Substitutions in an antibody Fv directed at a Megalocytivirus CARD protein

The target was a CARD domain-containing protein from Megalocytivirus, with this sequence: MCSAFSDYESVLRALRMSFLTEFADRHTLMLLMDGLVDVRMLMPDMMVAIKCDTNIRNWARKLIDNACRQGNKVSKVFMILSRSLQPTCAVSVKYASMITQ

The starting antibody Fv was: VH: EVQLQESGPSLVKPSQTLSLTCSVTGDPFSIGYLSWIRKFPGNKLEYMGYIYDEDNTYYHPSLKSRISITRDTSKNQYYLQLNSVTTEDTATYYCASGPIYVWGAGTTVTVSS VL: DIVLTQSPATLSVTPGDSVSLSCRASQSIYTDLHWYQQKSHESPRLLIKYSSALMSGIPSRFSGSGSGTDFTLSINSVETEDFGMYFCQQYLKLPYTFGGGTKLEIK

Structure prediction before any mutation:
């Protein structure tokens, strides 16, 4: 396999439930949204819409589903940002194992 | 690093259109979105709006009838247009990057006859 | 619109003093509050985001706390370069709004 041919989207989709359990923290999700907006992978109006929901697990659902929907590049960035925020979560540990090959 | 610089006229007459430019240098594609904020005499700050792209803009409701925020990506420039100004639009105008909130130096505009 | 009320309007201190600046929101904004410093003839500088997250390059004598409606910016042992204006800003919903500011000045 060429080094540029990793399937981050499929991996992220498989880890969806772990993400919802481990990242359902308002502060961490705000920082994740900031990172995604900063690199133009989350639109500001979508961030505003997500924040209208009082259920934090719904924030996590919308964010991971939006990343997967946007494809492999966005899924990779999502995993990178997740690792910087919570290096011990399943998404972050899996990303670390993928880049050490 | 991103640097923002506002430019435009320092004096505008009532009923005219205020036009300002924000020039982005450094790493121009790392700003997320571009906001305009103004500071009135007496230190009151007002968030005027943002542009992400031509289809995704926000304008403060009190300005919505007379504000336009646009961009020219080939020049890395963003523009503020405020129509039908009055003396109450006298302020220092800032552009700022999205969630990082790196601010420009500001440009002071006086609206006076 | 969410109203932010900063107090006091002016705070006069001697370098070395420790101070607290207050920001109160008209409704809960959770922790979605940013603190800015603006010195004379300079652009605003983001000090703290989301109530308590200190920005890179900001001295550790600055700290923030609070959630809901009551927020505090603390400066432990004020230095001469800290004098200037301090603003809070809510980042919960549009339009984003700012407090009226606190002027930190030398006694």

All structures and outcomes here were computed, and none was tested by experiment. Antibody residues are marked VH or VL and numbered sequentially along each chain; residues without a chain label belong to the target.

The site was a mostly helical surface mixing charged and hydrophobic side chains. The heavy chain gathered around Arg40 and Met43, both in a loop, and the neighbouring Pro44, which touched VH Tyr33, VH Tyr50 and VH Tyr52. In the light chain, VL Tyr50 lay along the helix from His27 to Asp34, VL Asp32 formed salt bridges with Arg26 and Lys51, and VL Leu94 rested against Val48.

The first step, VH P99I in CDR-H3, scored below the starting design. Proline had sat against Asp34, and isoleucine did the same, so the contacts did not explain the loss. The proline ring may have helped by restricting the shape of this short loop.

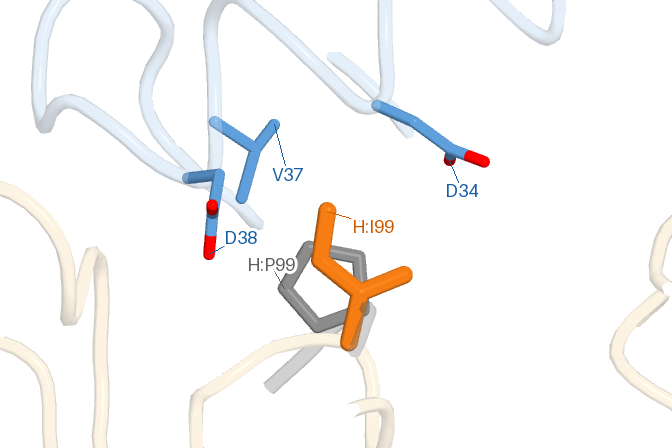
VH P99I is shown near Asp34, Val37 and Asp38, with the old side chain in gray, the new one in orange and target residues in blue. Dashes in these pictures mark polar contacts in a single prediction; the description keeps to bonds found in a majority of the models.

VH Y52L, in CDR-H2, scored about level with the starting design and was not kept. The tyrosine had lain against Arg40, Met43 and Pro44 and made two hydrogen bonds with Arg40, one through its own backbone and one to the arginine's backbone. With leucine the antibody was modelled in a different pose, in which this residue met Val39, Val77, Ile80 and Leu81. The tie therefore did not show that leucine could do the tyrosine's job.

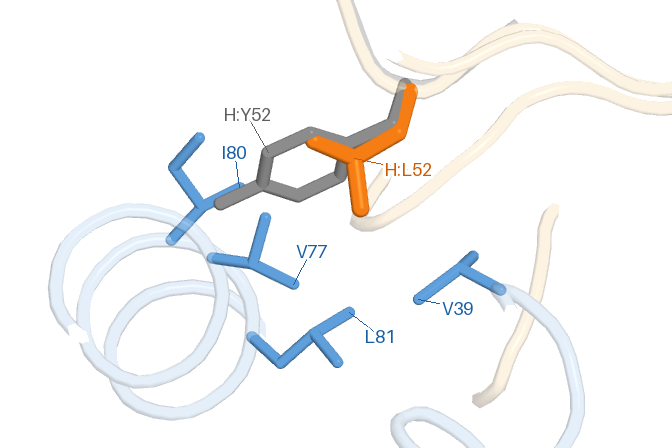
VH Y52L is shown with Val39, Val77, Ile80 and Leu81, the old binder superimposed on the new pose.

Next came VH G32R in CDR-H1, which was expected to hurt badly. The glycine backbone had hydrogen-bonded to Arg40, whereas the variant could not be placed with confidence. A long, positive side chain probably fitted poorly beside Arg40, especially with the framework residue VH Arg71 already close by.

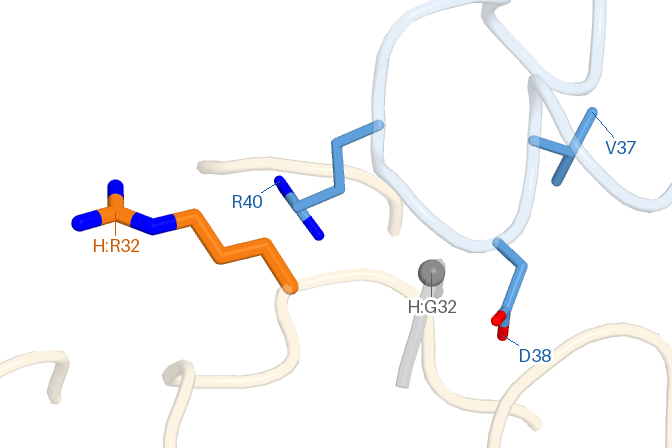
VH G32R is overlaid on the earlier pose beside Val37, Asp38 and Arg40.

At the adjacent position, VH Y33V scored far below the starting design. The tyrosine had covered Val37 and Pro44, and no reliable arrangement emerged without it. Valine is hydrophobic too, but was probably unable to span the same surface.

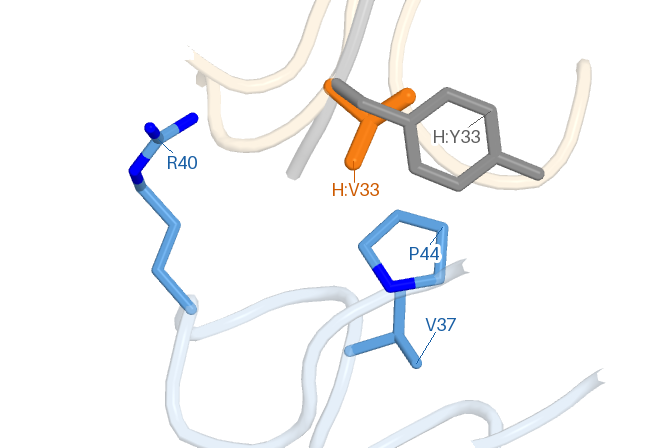
VH Y33V is superimposed on the earlier pose with Val37, Arg40 and Pro44.

The pair VH S30T + VH Y52R was expected to hurt. VH Ser30, in CDR-H1, had only grazed Asp38, while VH Tyr52 had been a main partner of Arg40. The variant's position on the target was uncertain. Putting an arginine beside Arg40 was a plausible cause, although this step did not separate the two substitutions.

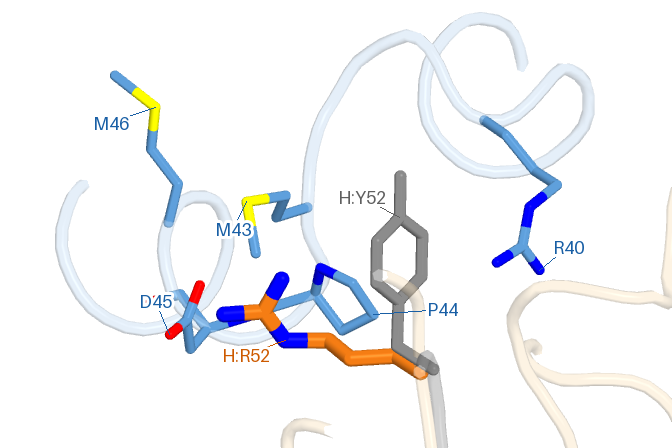
VH Y52R is laid onto the earlier pose near Arg40, Met43, Pro44, Asp45 and Met46.

VH Y52F + VH I100T scored far below the starting design, still the best design so far. Phenylalanine kept the ring that had faced Arg40, Met43 and Pro44 but lacked its hydroxyl, and VH Ile100, in CDR-H3, had made no consistent target contact. No dependable pose resulted, and either a lost polar interaction or an altered CDR-H3 could have been responsible.

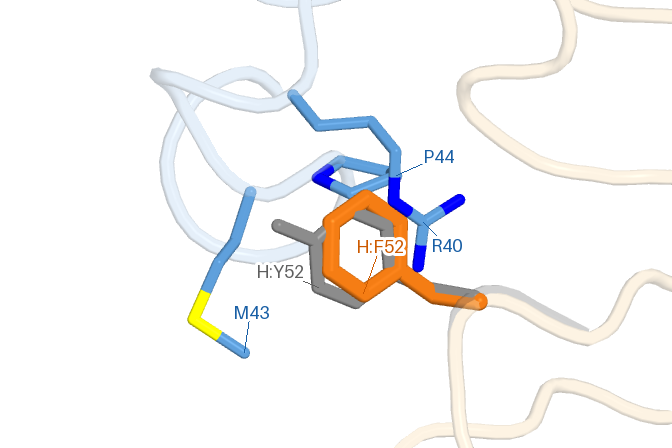
VH Y52F, from the paired substitution, is overlaid on the earlier pose with Arg40, Met43 and Pro44.

With VH Y33L, the design again scored far below the start. The tyrosine's contacts with Val37 and Pro44 gave way to an uncertain pose. Since leucine reaches farther than valine and also fared badly, this patch seemed to need something more particular to tyrosine, perhaps its broad, flat ring.

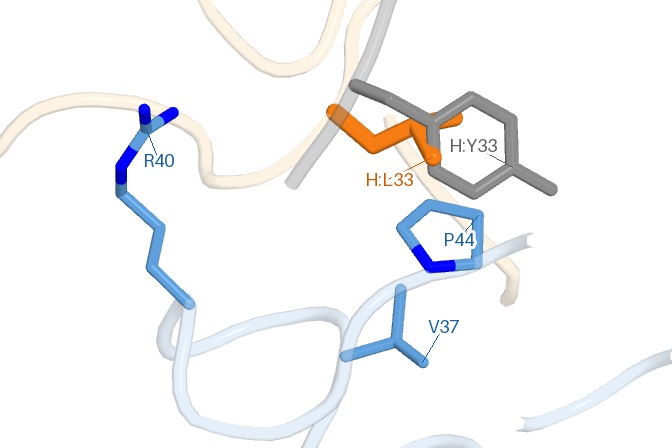
VH Y33L is shown with Val37, Arg40 and Pro44.

In CDR-L2, VL Y50R was expected to hurt severely. This tyrosine had stretched across His27, Met30, Leu31 and Asp34 and hydrogen-bonded to the aspartate. Arginine could in principle pair with Asp34, but no convincing complex was predicted. It was probably a poor replacement for a ring covering the hydrophobic Met30 and Leu31.

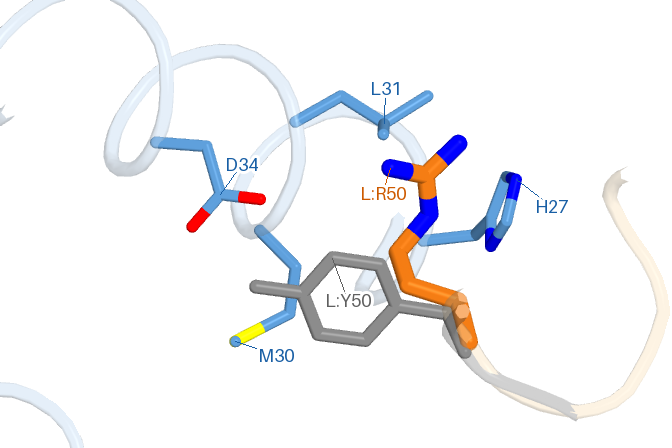
VL Y50R is superimposed on the earlier pose beside His27, Met30, Leu31 and Asp34.

VL Y30R, in CDR-L1, scored far below the best design so far. The tyrosine had leaned against Arg26, and the variant had no trustworthy placement. An aromatic ring makes a good surface for an arginine to lie on, whereas a second arginine would be likely to repel it.

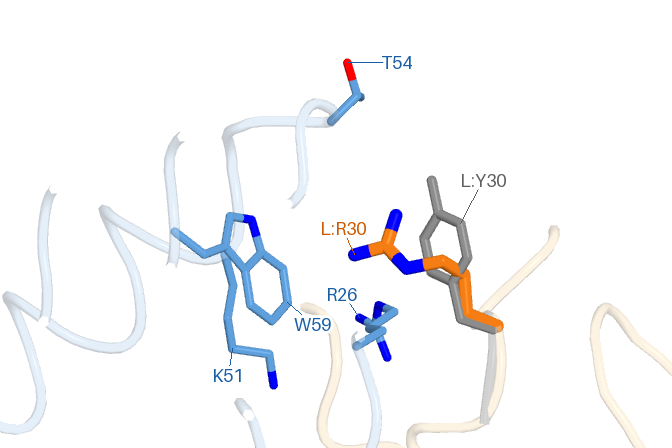
VL Y30R is laid onto the earlier pose with Arg26, Lys51, Thr54 and Trp59.

The next step, VH Y50L in CDR-H2, was expected to hurt greatly. The original ring had touched Pro44, and with leucine the pose became unreliable. Proline often sits well against an aromatic face, which a smaller, branched side chain presumably could not imitate.

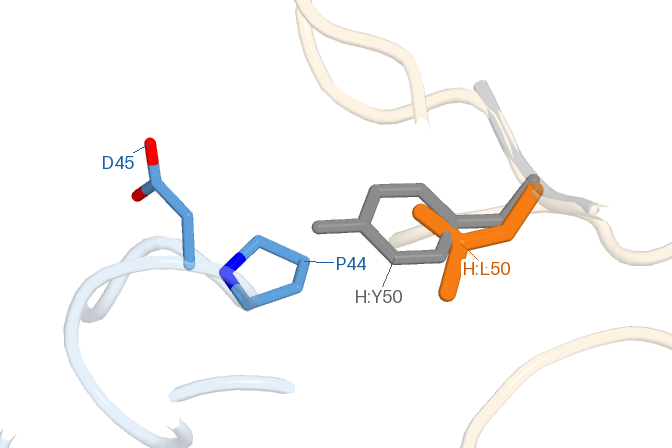
VH Y50L is overlaid on the earlier pose near Pro44 and Asp45.

Together, VH Y52E + VH I100N scored far below the starting design. Glutamate offered a charge complementary to Arg40 but gave up the ring that had also covered Met43 and Pro44, while asparagine made a noncontacting CDR-H3 position polar. The complex could not be modelled confidently, and the loss could not be assigned to either substitution.

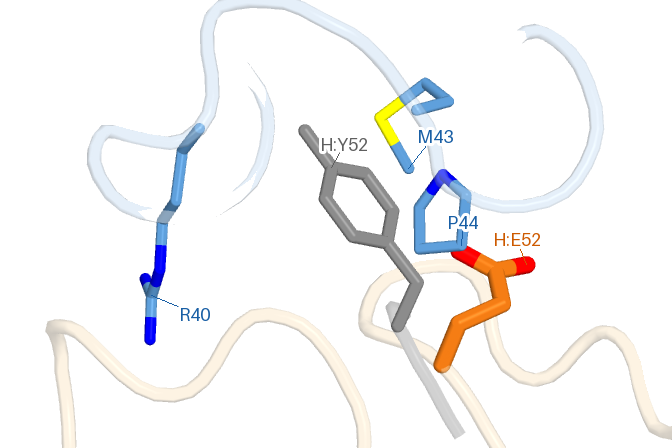
VH Y52E is shown with Arg40, Met43 and Pro44.

VH L34I + VH Y52D was likewise expected to hurt badly. VH Leu34, in CDR-H1, had had no regular contact with the target, and the short aspartate removed the aromatic surface of VH Tyr52. Again there was no secure pose. Neither acidic variant suggested that charge could replace the tyrosine's contacts, though each carried a second substitution.

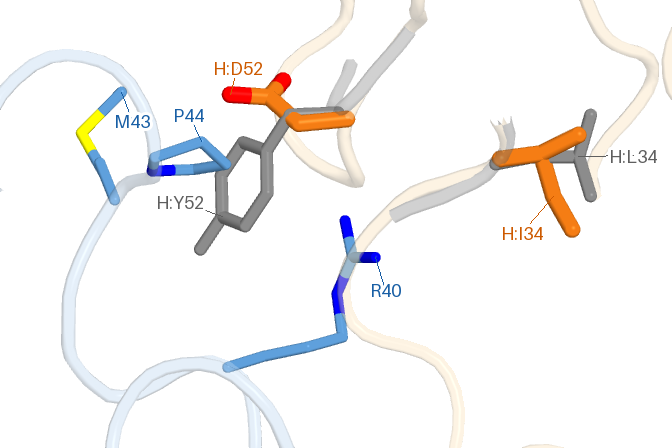
VH L34I + VH Y52D is superimposed on the earlier pose with Arg40, Met43 and Pro44.

On its own, VH Y52F scored far below the starting design. Removing just the hydroxyl was enough to leave the placement against Arg40, Met43 and Pro44 in doubt, without any change at VH Ile100. The simplest inference was that this hydroxyl supplied the hydrogen bond to the Arg40 backbone and helped fix the ring in place.

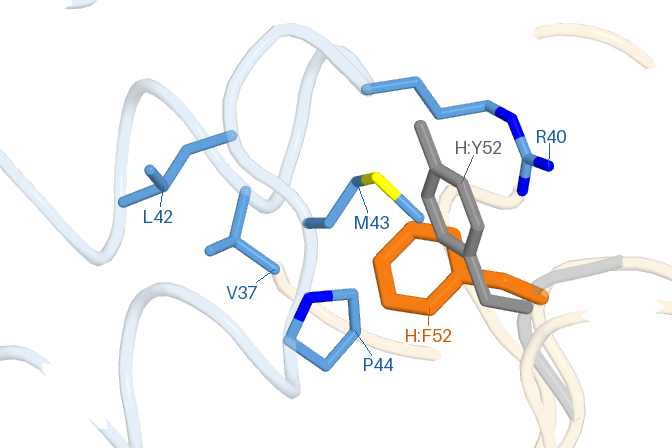
VH Y52F alone is laid onto the earlier pose with Val37, Arg40, Leu42, Met43 and Pro44.

VH S30T on its own scored above the starting design and became the best design so far. Serine had brushed Asp38, and threonine brushed Arg40 instead. Such light contacts hardly explained the gain, though the branched side chain may have steadied CDR-H1. The result also pointed to VH Y52R as the harmful member of the earlier pair.

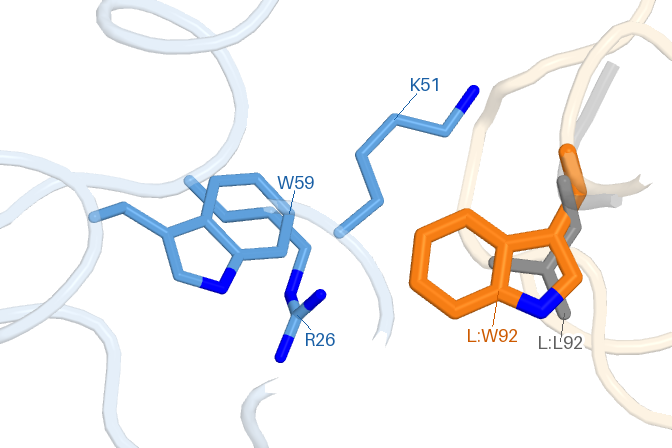
VL L92W is shown with Arg26, Lys51 and Trp59.



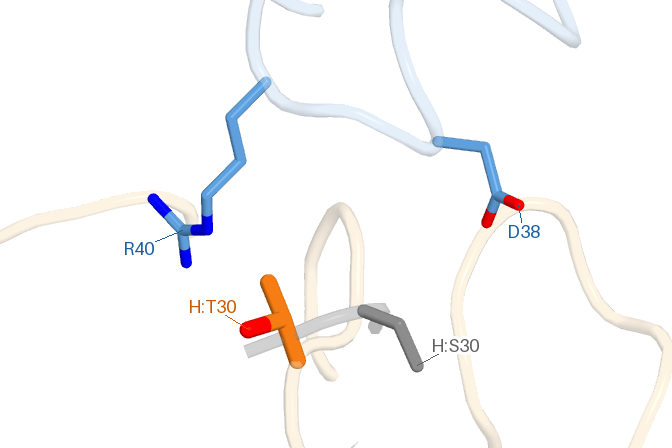
VH S30T is shown with Asp38 and Arg40.

Just before that threonine was adopted, VL L92W in CDR-L3 had scored far below the starting design. The leucine had only grazed Arg26 and Lys51, and the tryptophan variant could not be placed reliably, perhaps because its bulk crowded the salt bridges those residues made with VL Asp32.

Added to VH S30T, VH Y50W was expected to help and was carried forward. Tryptophan kept the tyrosine's contact with Pro44 and also reached Val48, although VH Asn56 lost its contact with Met43. Taken with the leucine result, this suggested that the position rewarded a broad aromatic face and had room for a larger one.

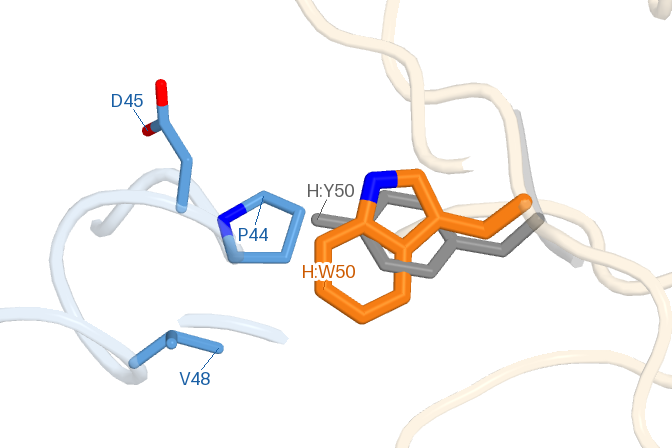
VH Y50W is shown with Pro44, Asp45 and Val48.

VL A53L + VL Y91T scored above the design carrying both heavy-chain substitutions, and the pair was kept. In CDR-L2, alanine had made no consistent contact, whereas leucine reached Leu31. In CDR-L3, threonine gave up the tyrosine's contact with Met30 but preserved the backbone hydrogen bond to Lys51. A backbone hydrogen bond from VL Leu92 to Lys51 was also lost. The new hydrophobic contact may have outweighed these losses, but neither substitution was tried alone.

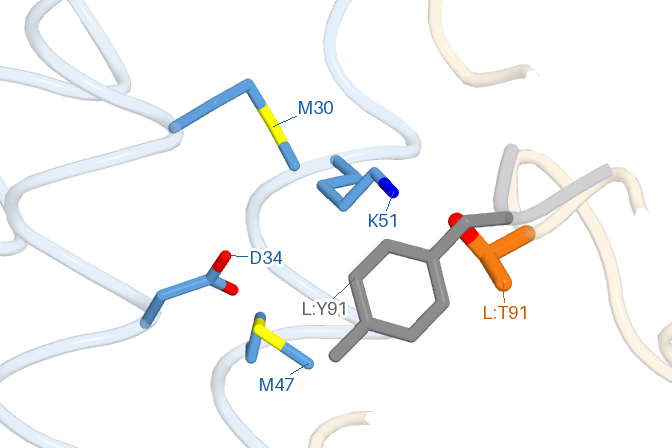
VL Y91T is shown with Met30, Asp34, Met47 and Lys51.

VL Y30G scored far below the best design so far. Where the tyrosine had lain against Arg26, glycine scarcely reached it, and the salt bridge between VL Asp32 and Arg26 disappeared too. The ring had probably held the arginine in position for that charge pair.

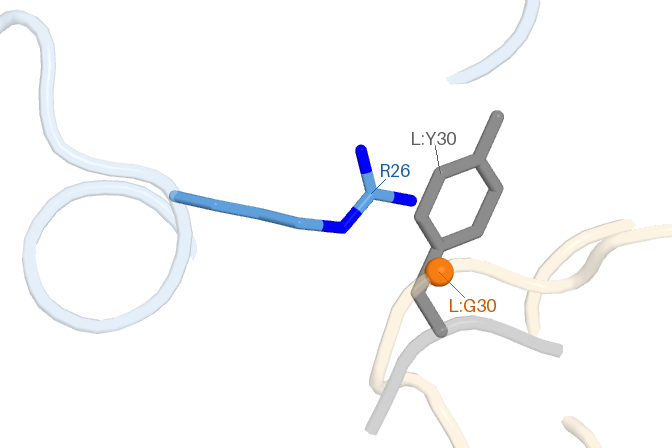
VL Y30G is shown with Arg26.

The best design overall carried VH S30T + VH Y50W + VL A53L + VL Y91T. It scored far above the start and had a confidently predicted interface, in which VH Trp50 lay against Pro44 and Asp45, leaving Val48 to VL Leu94. Its sequence was: VH: EVQLQESGPSLVKPSQTLSLTCSVTGDPFTIGYLSWIRKFPGNKLEYMGWIYDEDNTYYHPSLKSRISITRDTSKNQYYLQLNSVTTEDTATYYCASGPIYVWGAGTTVTVSS VL: DIVLTQSPATLSVTPGDSVSLSCRASQSIYTDLHWYQQKSHESPRLLIKYSSLLMSGIPSRFSGSGSGTDFTLSINSVETEDFGMYFCQQTLKLPYTFGGGTKLEIK

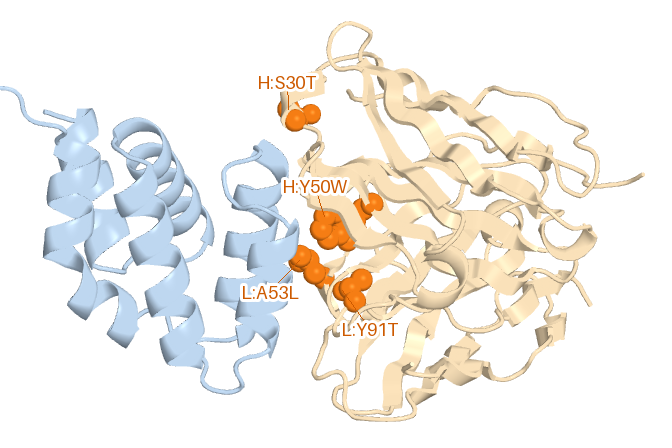
The final complex is shown with the target in pale blue, the binder in pale orange and the side chains that differ from the start as orange spheres.

For this target, the predictions favored aromatic side chains around Pro44: tyrosine at VH 33, tryptophan at VH 50 and tyrosine, hydroxyl included, at VH 52. They also favored glycine at VH 32, whose backbone met Arg40, proline at VH 99 and threonine at VH 30. In the light chain, they favored tyrosine at VL 50 across Met30, Leu31 and Asp34, and tyrosine at VL 30 beside the salt bridges from VL Asp32 to Arg26 and Lys51. Leucine at VL 53, reaching Leu31, and threonine at VL 91 were favored as a pair. The predictions argued against placing arginine near Arg26 or Arg40, adding tryptophan's bulk at VL 92, and trading the rings around Pro44 and Arg26 for small or charged side chains.